The target is the 20S proteasome alpha subunit 6 from Giardia.

Target sequence: MSYDSDVATFSPTGKLNQITYAMEAPSFGSPSVGLASKDAVVLVAVRRQTTPLSSFQDKLFEVDKHIGICISGIYADAYKMLRLLRDECTEYTYVYDTPHPVGPLVAKLAEDAQARTQFWGYRPYGASLLIGGIDTRNNKQTPRLYVLSPNAVFKEYRAVSLGMGSQTINTHLKSHVDEYENASVERLIALALDSLGTGVKDCRPSEKNLSIGVLDRTTGGVLRILTKEEILPHIQRFELDNPLQDIDQDSDNLD

Starting nanobody sequence: QVQLQESGGGLVQAGGSLRLSCTTSGFIDNLYVISWFRQAPGEEREFVGEIRAGSGSTRYADSVKGRFTISRDNAKNTFYLQMNSLKTEDTAVYYCARRDWMIVNEEDPDNYDPWGQGTQVTVSS

Predicted complex (target, then binder):
Amino acid sequence: MSYDSDVATFSPTGKLNQITYAMEAPSFGSPSVGLASKDAVVLVAVRRQTTPLSSFQDKLFEVDKHIGICISGIYADAYKMLRLLRDECTEYTYVYDTPHPVGPLVAKLAEDAQARTQFWGYRPYGASLLIGGIDTRNNKQTPRLYVLSPNAVFKEYRAVSLGMGSQTINTHLKSHVDEYENASVERLIALALDSLGTGVKDCRPSEKNLSIGVLDRTTGGVLRILTKEEILPHIQRFELDNPLQDIDQDSDNLD
Amino acid sequence: QVQLQESGGGLVQAGGSLRLSCTTSGFIDNLYVISWFRQAPGEEREFVGEIRAGSGSTRYADSVKGRFTISRDNAKNTFYLQMNSLKTEDTAVYYCARRDWMIVNEEDPDNYDPWGQGTQVTVSS
């Protein structure tokens, strides 16, 4: 993907085209899903290996102990956004001696993203962030889930996916939305994996490509990134419930 | 594109009742919510209540709870706002709007698309 970032446009039509192109970039990345209950946020990302010789590229990152993100789109842009989030959290904790609230943190990053859409000589970020965190206020911890888009719009979600195949994944997530509020972390992970299974075949969850982050207020509200050993039972359940089928092969064999 | 159109507004005396309709150009499935907002002169749009298209679950602003009821007629692609025990402070333009059910901040008008054109409700003393 070649962008002419050195050619700033001075017309509204040219700036709208830049925003339109930036909004498309996240849809080419591998999928990620976030789900929130009353007690927890789960972030699940599928890492993609584009060639047999390349390593899997990380998609799930810690911002602070109480906040994790999944990135989608242009990685250089996403890494700049990640650094801004980390710096803001560090400064806030230094000044106020409390963890940064998730919503205001996302809003502050959105202000930076909005400036990039309005000033000539800048281009919009070509990345979306899926942001999960735990707010602490008056000793009450509340899970939060946000998406920040390249047009600087952010929204809070019950569940959402980014990346390739996100339309079908989101449709699956929406059909189960009544289950999220009271779901266990185990159930949230199962729903995330089932939804990812409805997406693009090349990005089907496996023990090799999966990252899972859990923020659970009942265990302290600190981001825990699951190990391969902890992921394995979830993949085994996913495969049992979502067996790979070659419909053409199965149809031929059954008849 | 789905379109929304309100109807049923008018003049009513305090203590009276009125039913507003929100007719949709197509079926609104379980992925969406239909919400009612109102806007009094010189004020911002205020959330009134909502109905989830799938489950039929409803939620209301505290100022109208117990007095207003939202319902749906799937056969007519129509959602209703039944307003009872009307007060002069209920005078406003009433709008219906659609929101993706997955979005949490349901009182922010920016999370809604499309909107109806609005219908005036005037409550006289």

All structures and binding effects here are computed predictions, not measurements.

The first step is R52Y, in the nanobody's CDR2 (numbering is sequential along each chain). Predicted affinity is far lower. Arg52 forms a salt bridge with Asp178 on a target helix, whereas the tyrosine variant cannot be placed reliably. Tyrosine has no positive charge, so losing the ion pair is a likely cause.

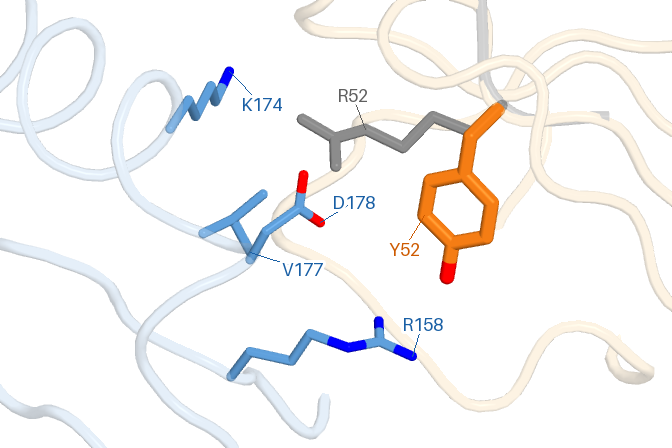
R52Y is overlaid on the parent pose near target Lys174 and Asp178, with the old side chain gray, the new one orange and target residues blue. Dashes in these pictures mark polar contacts in a single prediction; a bond that most other predictions lack is treated as absent in the text.

M102E, in CDR3, ranks far lower. Met102 makes a backbone-to-backbone hydrogen bond with target Arg158 and lies against target Ala159, Leu173, Lys174 and Val177. With glutamate, no convincing complex emerges, probably because burying a charge on this largely nonpolar patch is costly.

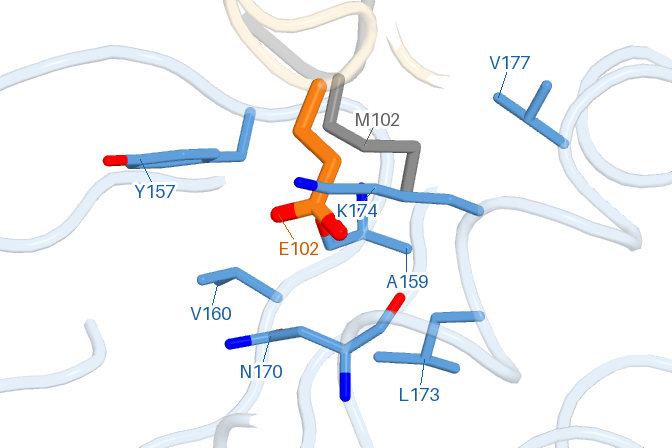
M102E is overlaid on the parent pose among target Ala159, Leu173, Lys174 and Val177.

With D100Y, also in CDR3, the modelled interaction gets much weaker. Asp100 pairs with the positive charge of target Lys174. Tyrosine cannot supply that salt bridge, which may be why the variant's binding mode is uncertain.

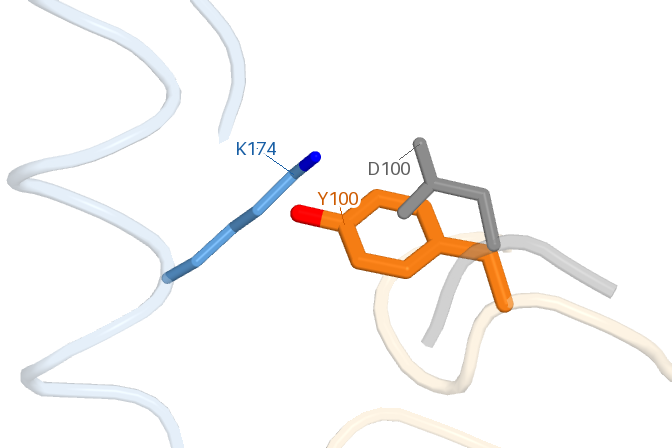
D100Y is shown beside target Lys174.

The neighboring mutation W101E leaves predicted affinity about the same, and the parent sequence is retained. Trp101 rests against target Arg158 and Val177 and hydrogen-bonds to Arg158 through its backbone. Glutamate instead forms a salt bridge with target Lys174. Binder Leu31 and Asp100 gain contacts with target Thr171 and Tyr157, respectively, while binder Arg52 loses its salt bridge. The gains and losses appear to cancel.

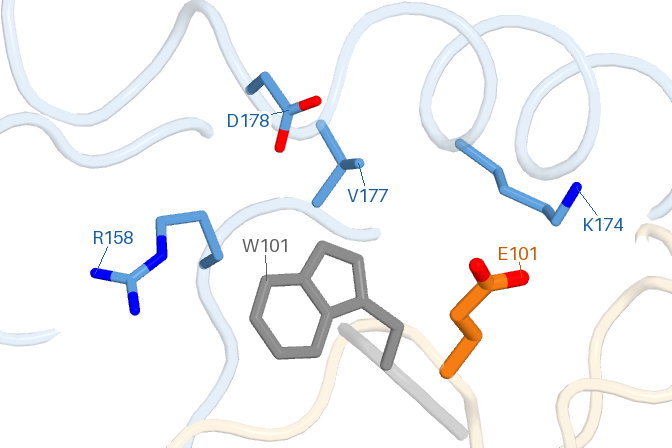
W101E is shown with target Arg158, Lys174, Val177 and Asp178.

The calculation strongly disfavors I103D. In CDR3, Ile103 sits against target Lys155 and Tyr157, while the aspartate variant finds no dependable fit. A nearby lysine does not guarantee that an acid will suit: its hydrocarbon stem and the tyrosine ring may call for a nonpolar partner.

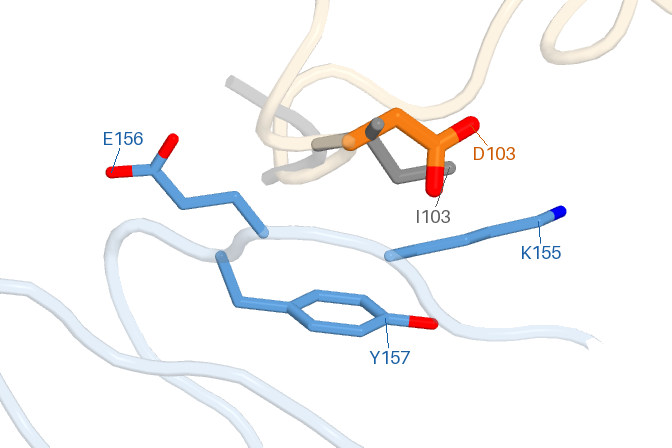
I103D is overlaid on the parent pose beside target Lys155, Glu156 and Tyr157.

M102T gives a far lower predicted affinity. The modelled complex is too uncertain to assign new contacts. Threonine is short, polar and branched near the backbone, so it probably cannot cover the target patch that methionine spans from Ala159 to Val177.

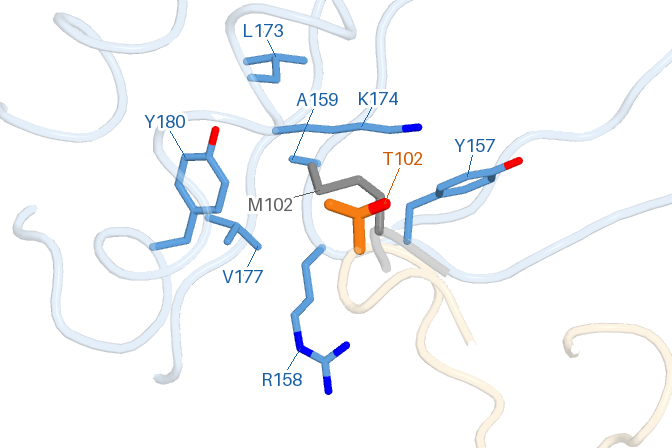
M102T is shown among target Ala159, Leu173, Lys174 and Val177.

The next step, I103W, ranks far below the parent sequence. Isoleucine's fit against target Lys155 and Tyr157 gives way to a poorly defined complex. Together with the aspartate result, this suggests that the site needs moderate size as well as nonpolar character.

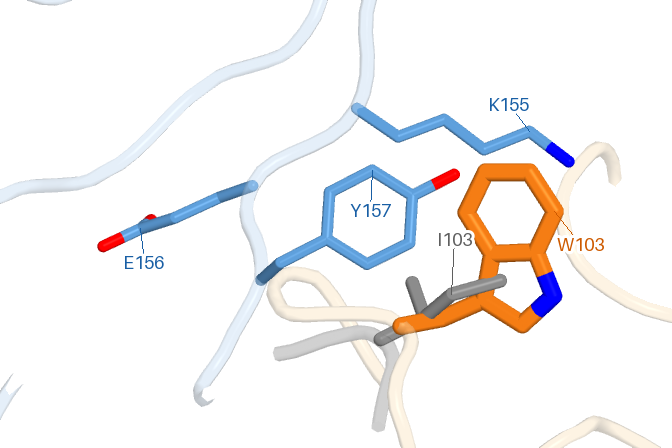
I103W is overlaid on the parent pose near target Lys155, Glu156 and Tyr157.

R99E, in CDR3, makes the modelled interaction much weaker. Binder Arg99 lies close to target Arg158, so reversing its charge might be expected to turn repulsion into attraction. Yet the variant has no reliable placement on the target, and the contacts do not explain why.

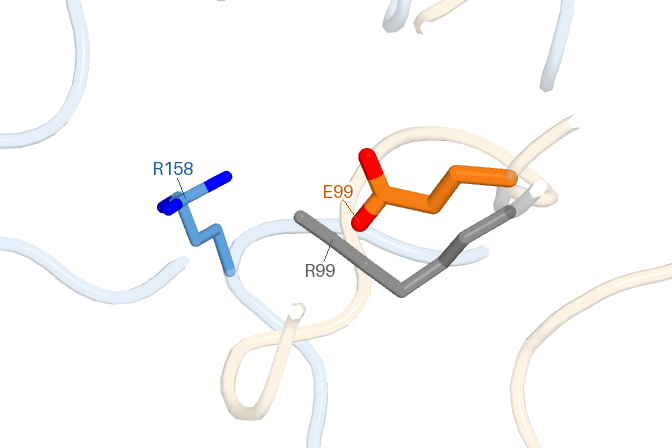
R99E is shown beside target Arg158.

L31Q, in CDR1, ranks higher and joins the parent sequence. Leucine and glutamine both lie against target Lys174, so no new contact accounts for the gain. A polar amide may simply be better suited to the surroundings of a charged residue.

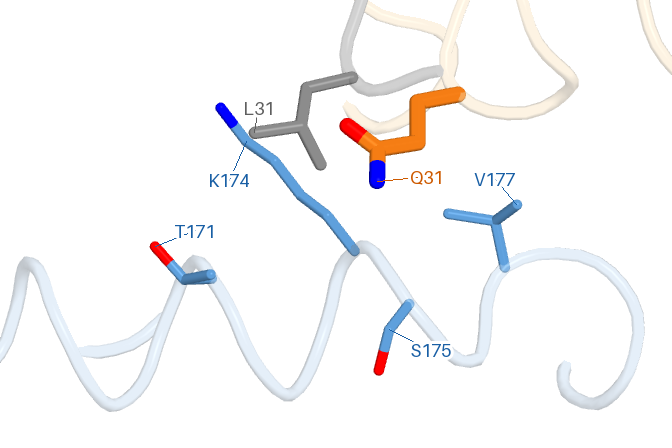
L31Q is shown with target Thr171, Lys174, Ser175 and Val177.

On this background, M102L lowers predicted affinity and is not kept. Leucine preserves the backbone hydrogen bond with target Arg158 and the contacts with Ala159 and Lys174, but no longer reaches Leu173 or Val177. A new hydrogen bond from the backbone of binder Ile103 to target Arg158 evidently does not compensate. Methionine's longer, unbranched chain seems to fit this patch better.

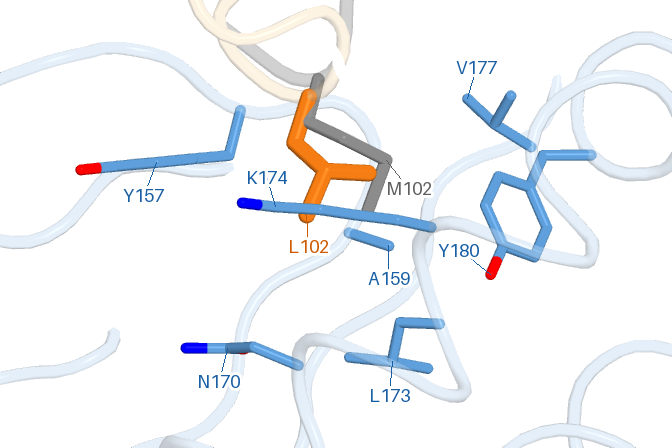
M102L is shown among target Ala159, Leu173, Lys174 and Val177.

E106P, in CDR3, is favored by the calculation and is carried forward with L31Q. Neither glutamate nor proline makes lasting contact with the target, so the effect is presumably indirect. Proline restricts backbone motion and could help hold the loop in a suitable shape.

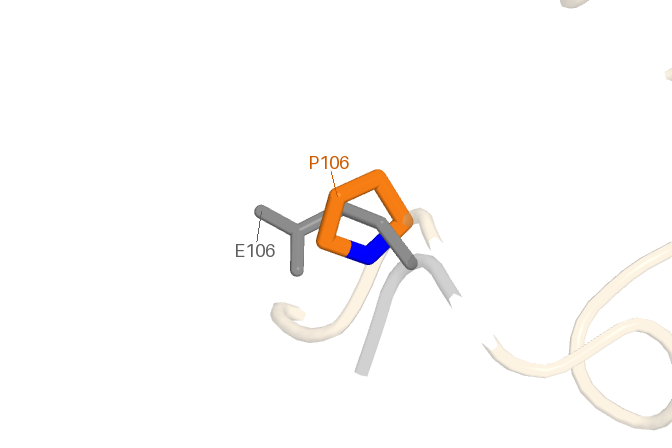
E106P is shown with no target residue close enough to draw.

With R99S, predicted affinity is far lower. Serine removes the like charge near target Arg158, but the complex becomes ill-defined. Since acidic and neutral replacements both fare poorly, Arg99 may have a structural role, perhaps supporting CDR3, that outweighs any repulsion.

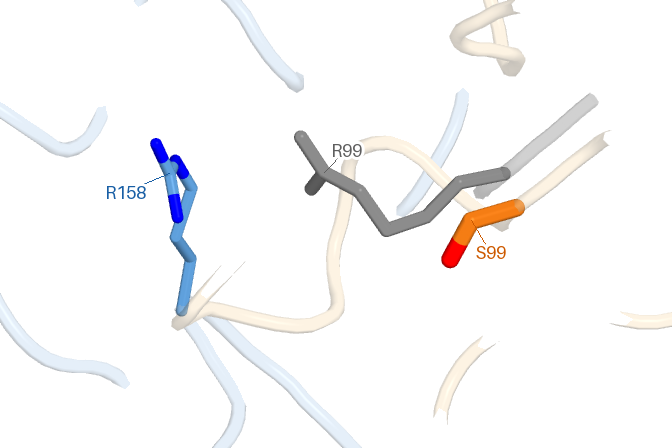
R99S is shown near target Arg158.

V33Y, in CDR1, makes the modelled interaction stronger and enters the parent sequence. Valine has no persistent target contact, whereas the longer tyrosine hydrogen-bonds to target Arg158. Nearby, binder Asn30 gains contact with target Val177, binder Gln31 hydrogen-bonds to the backbone of target Lys174, and binder Trp101 meets target Ala159. Binder Met102 gives up contacts with target Leu173, Val177 and Tyr180. The gain may reflect both tyrosine's bond and this wider adjustment.

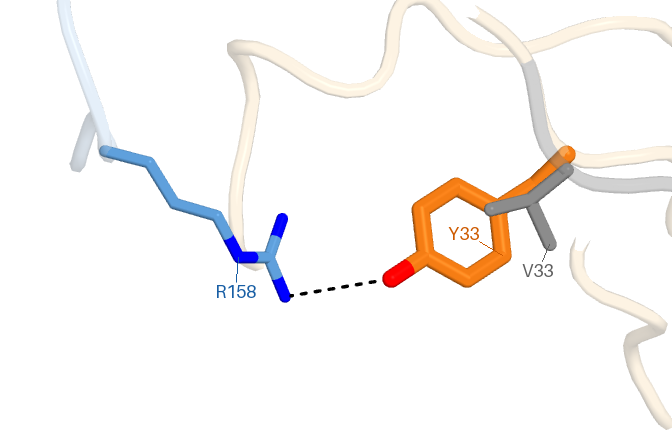
V33Y is shown with target Arg158.

At the same position, Y33H ranks lower, so tyrosine stays. Histidine only grazes target Arg158. It can form hydrogen bonds in principle, but is probably too short to reproduce the one made by the tyrosine hydroxyl.

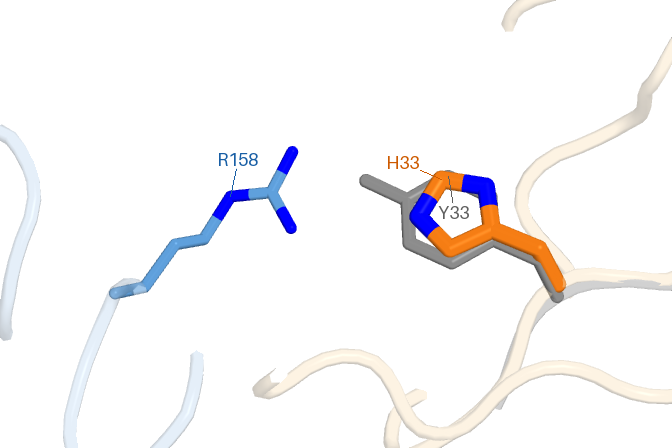
Y33H is shown beside target Arg158.

W101L is strongly disfavored by the calculation. In the current parent sequence, Trp101 touches target Arg158, Ala159, Val177 and Tyr180. Leucine keeps only the backbone hydrogen bond to Arg158 and the contact with Val177. Binder Met102 and Ile103 pick up packing, but in CDR1, Asn30 loses its contacts with target Val177 and Asp178, and Gln31 loses its hydrogen bond. The broad indole ring may both cover the target surface and help position CDR1.

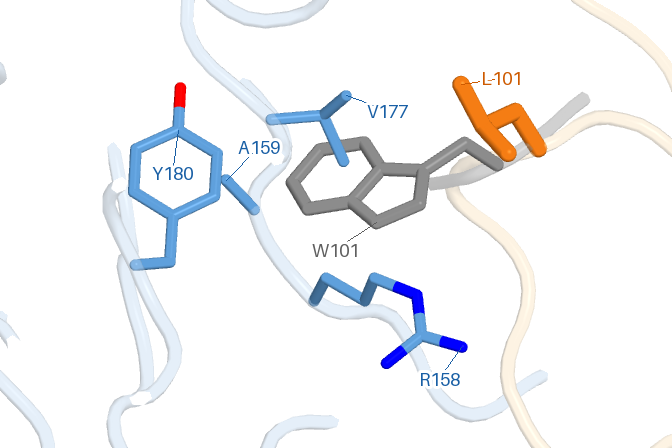
W101L is shown among target Arg158, Ala159, Val177 and Tyr180.

With W101D, the modelled interaction gets much weaker. Aspartate retains the backbone bond to target Arg158 and the contact with Val177, and adds a salt bridge with Lys174. Although binder Met102 regains some packing, tryptophan's broader coverage disappears, along with the same CDR1 contacts lost with leucine. Glutamate was tolerated here in an earlier parent sequence, so the difference could lie in its longer reach or in the changed background.

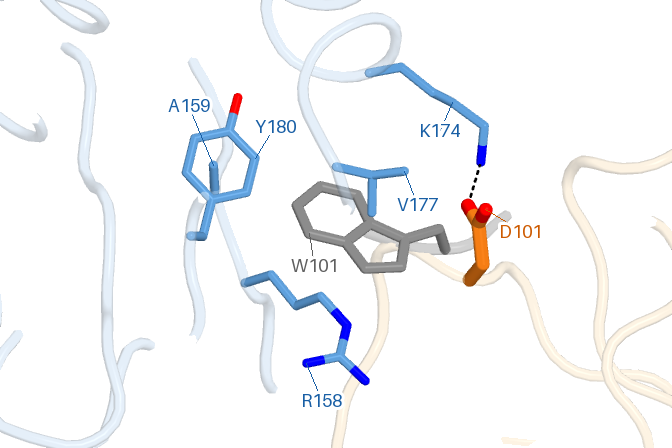
W101D is shown with target Arg158, Ala159, Lys174, Val177 and Tyr180.

The highest-ranked design combines L31Q, V33Y and E106P. Its predicted affinity is far higher than that of the starting nanobody, and its interface is modelled with confidence.

Final sequence: QVQLQESGGGLVQAGGSLRLSCTTSGFIDNQYYISWFRQAPGEEREFVGEIRAGSGSTRYADSVKGRFTISRDNAKNTFYLQMNSLKTEDTAVYYCARRDWMIVNPEDPDNYDPWGQGTQVTVSS

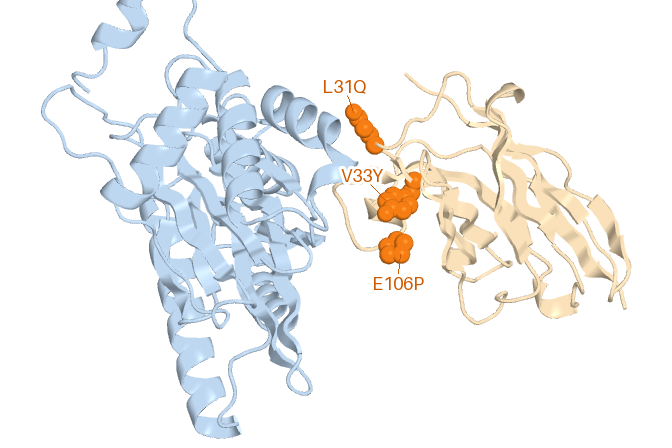
The whole final complex is shown with the target pale blue, the binder pale orange and the side chains from L31Q, V33Y and E106P as orange spheres.

Against this target, the predictions favor a CDR3 that runs along target Lys155 to Val160, with binder Met102 and Val104 pairing backbone to backbone with target Arg158 and Glu156. The preferred binder side chains are a broad aromatic at 101, a long, flexible nonpolar chain at 102 and a compact nonpolar one at 103. Complementary charges engage the target helix: binder Asp100 meets target Lys174, and binder Arg52 meets target Asp178.

Around this core, the calculation favors hydrogen-bonding groups in CDR1, with glutamine at 31 and a tyrosine at 33 long enough to reach target Arg158. It also prefers binder Pro106 and Arg99, for reasons the contacts do not reveal. It disfavors tyrosine in place of either salt-bridging residue, shorter or charged side chains at 102, an acid or a bulky ring at 103, leucine or aspartate at 101, and replacing Arg99 merely because it sits near a like charge.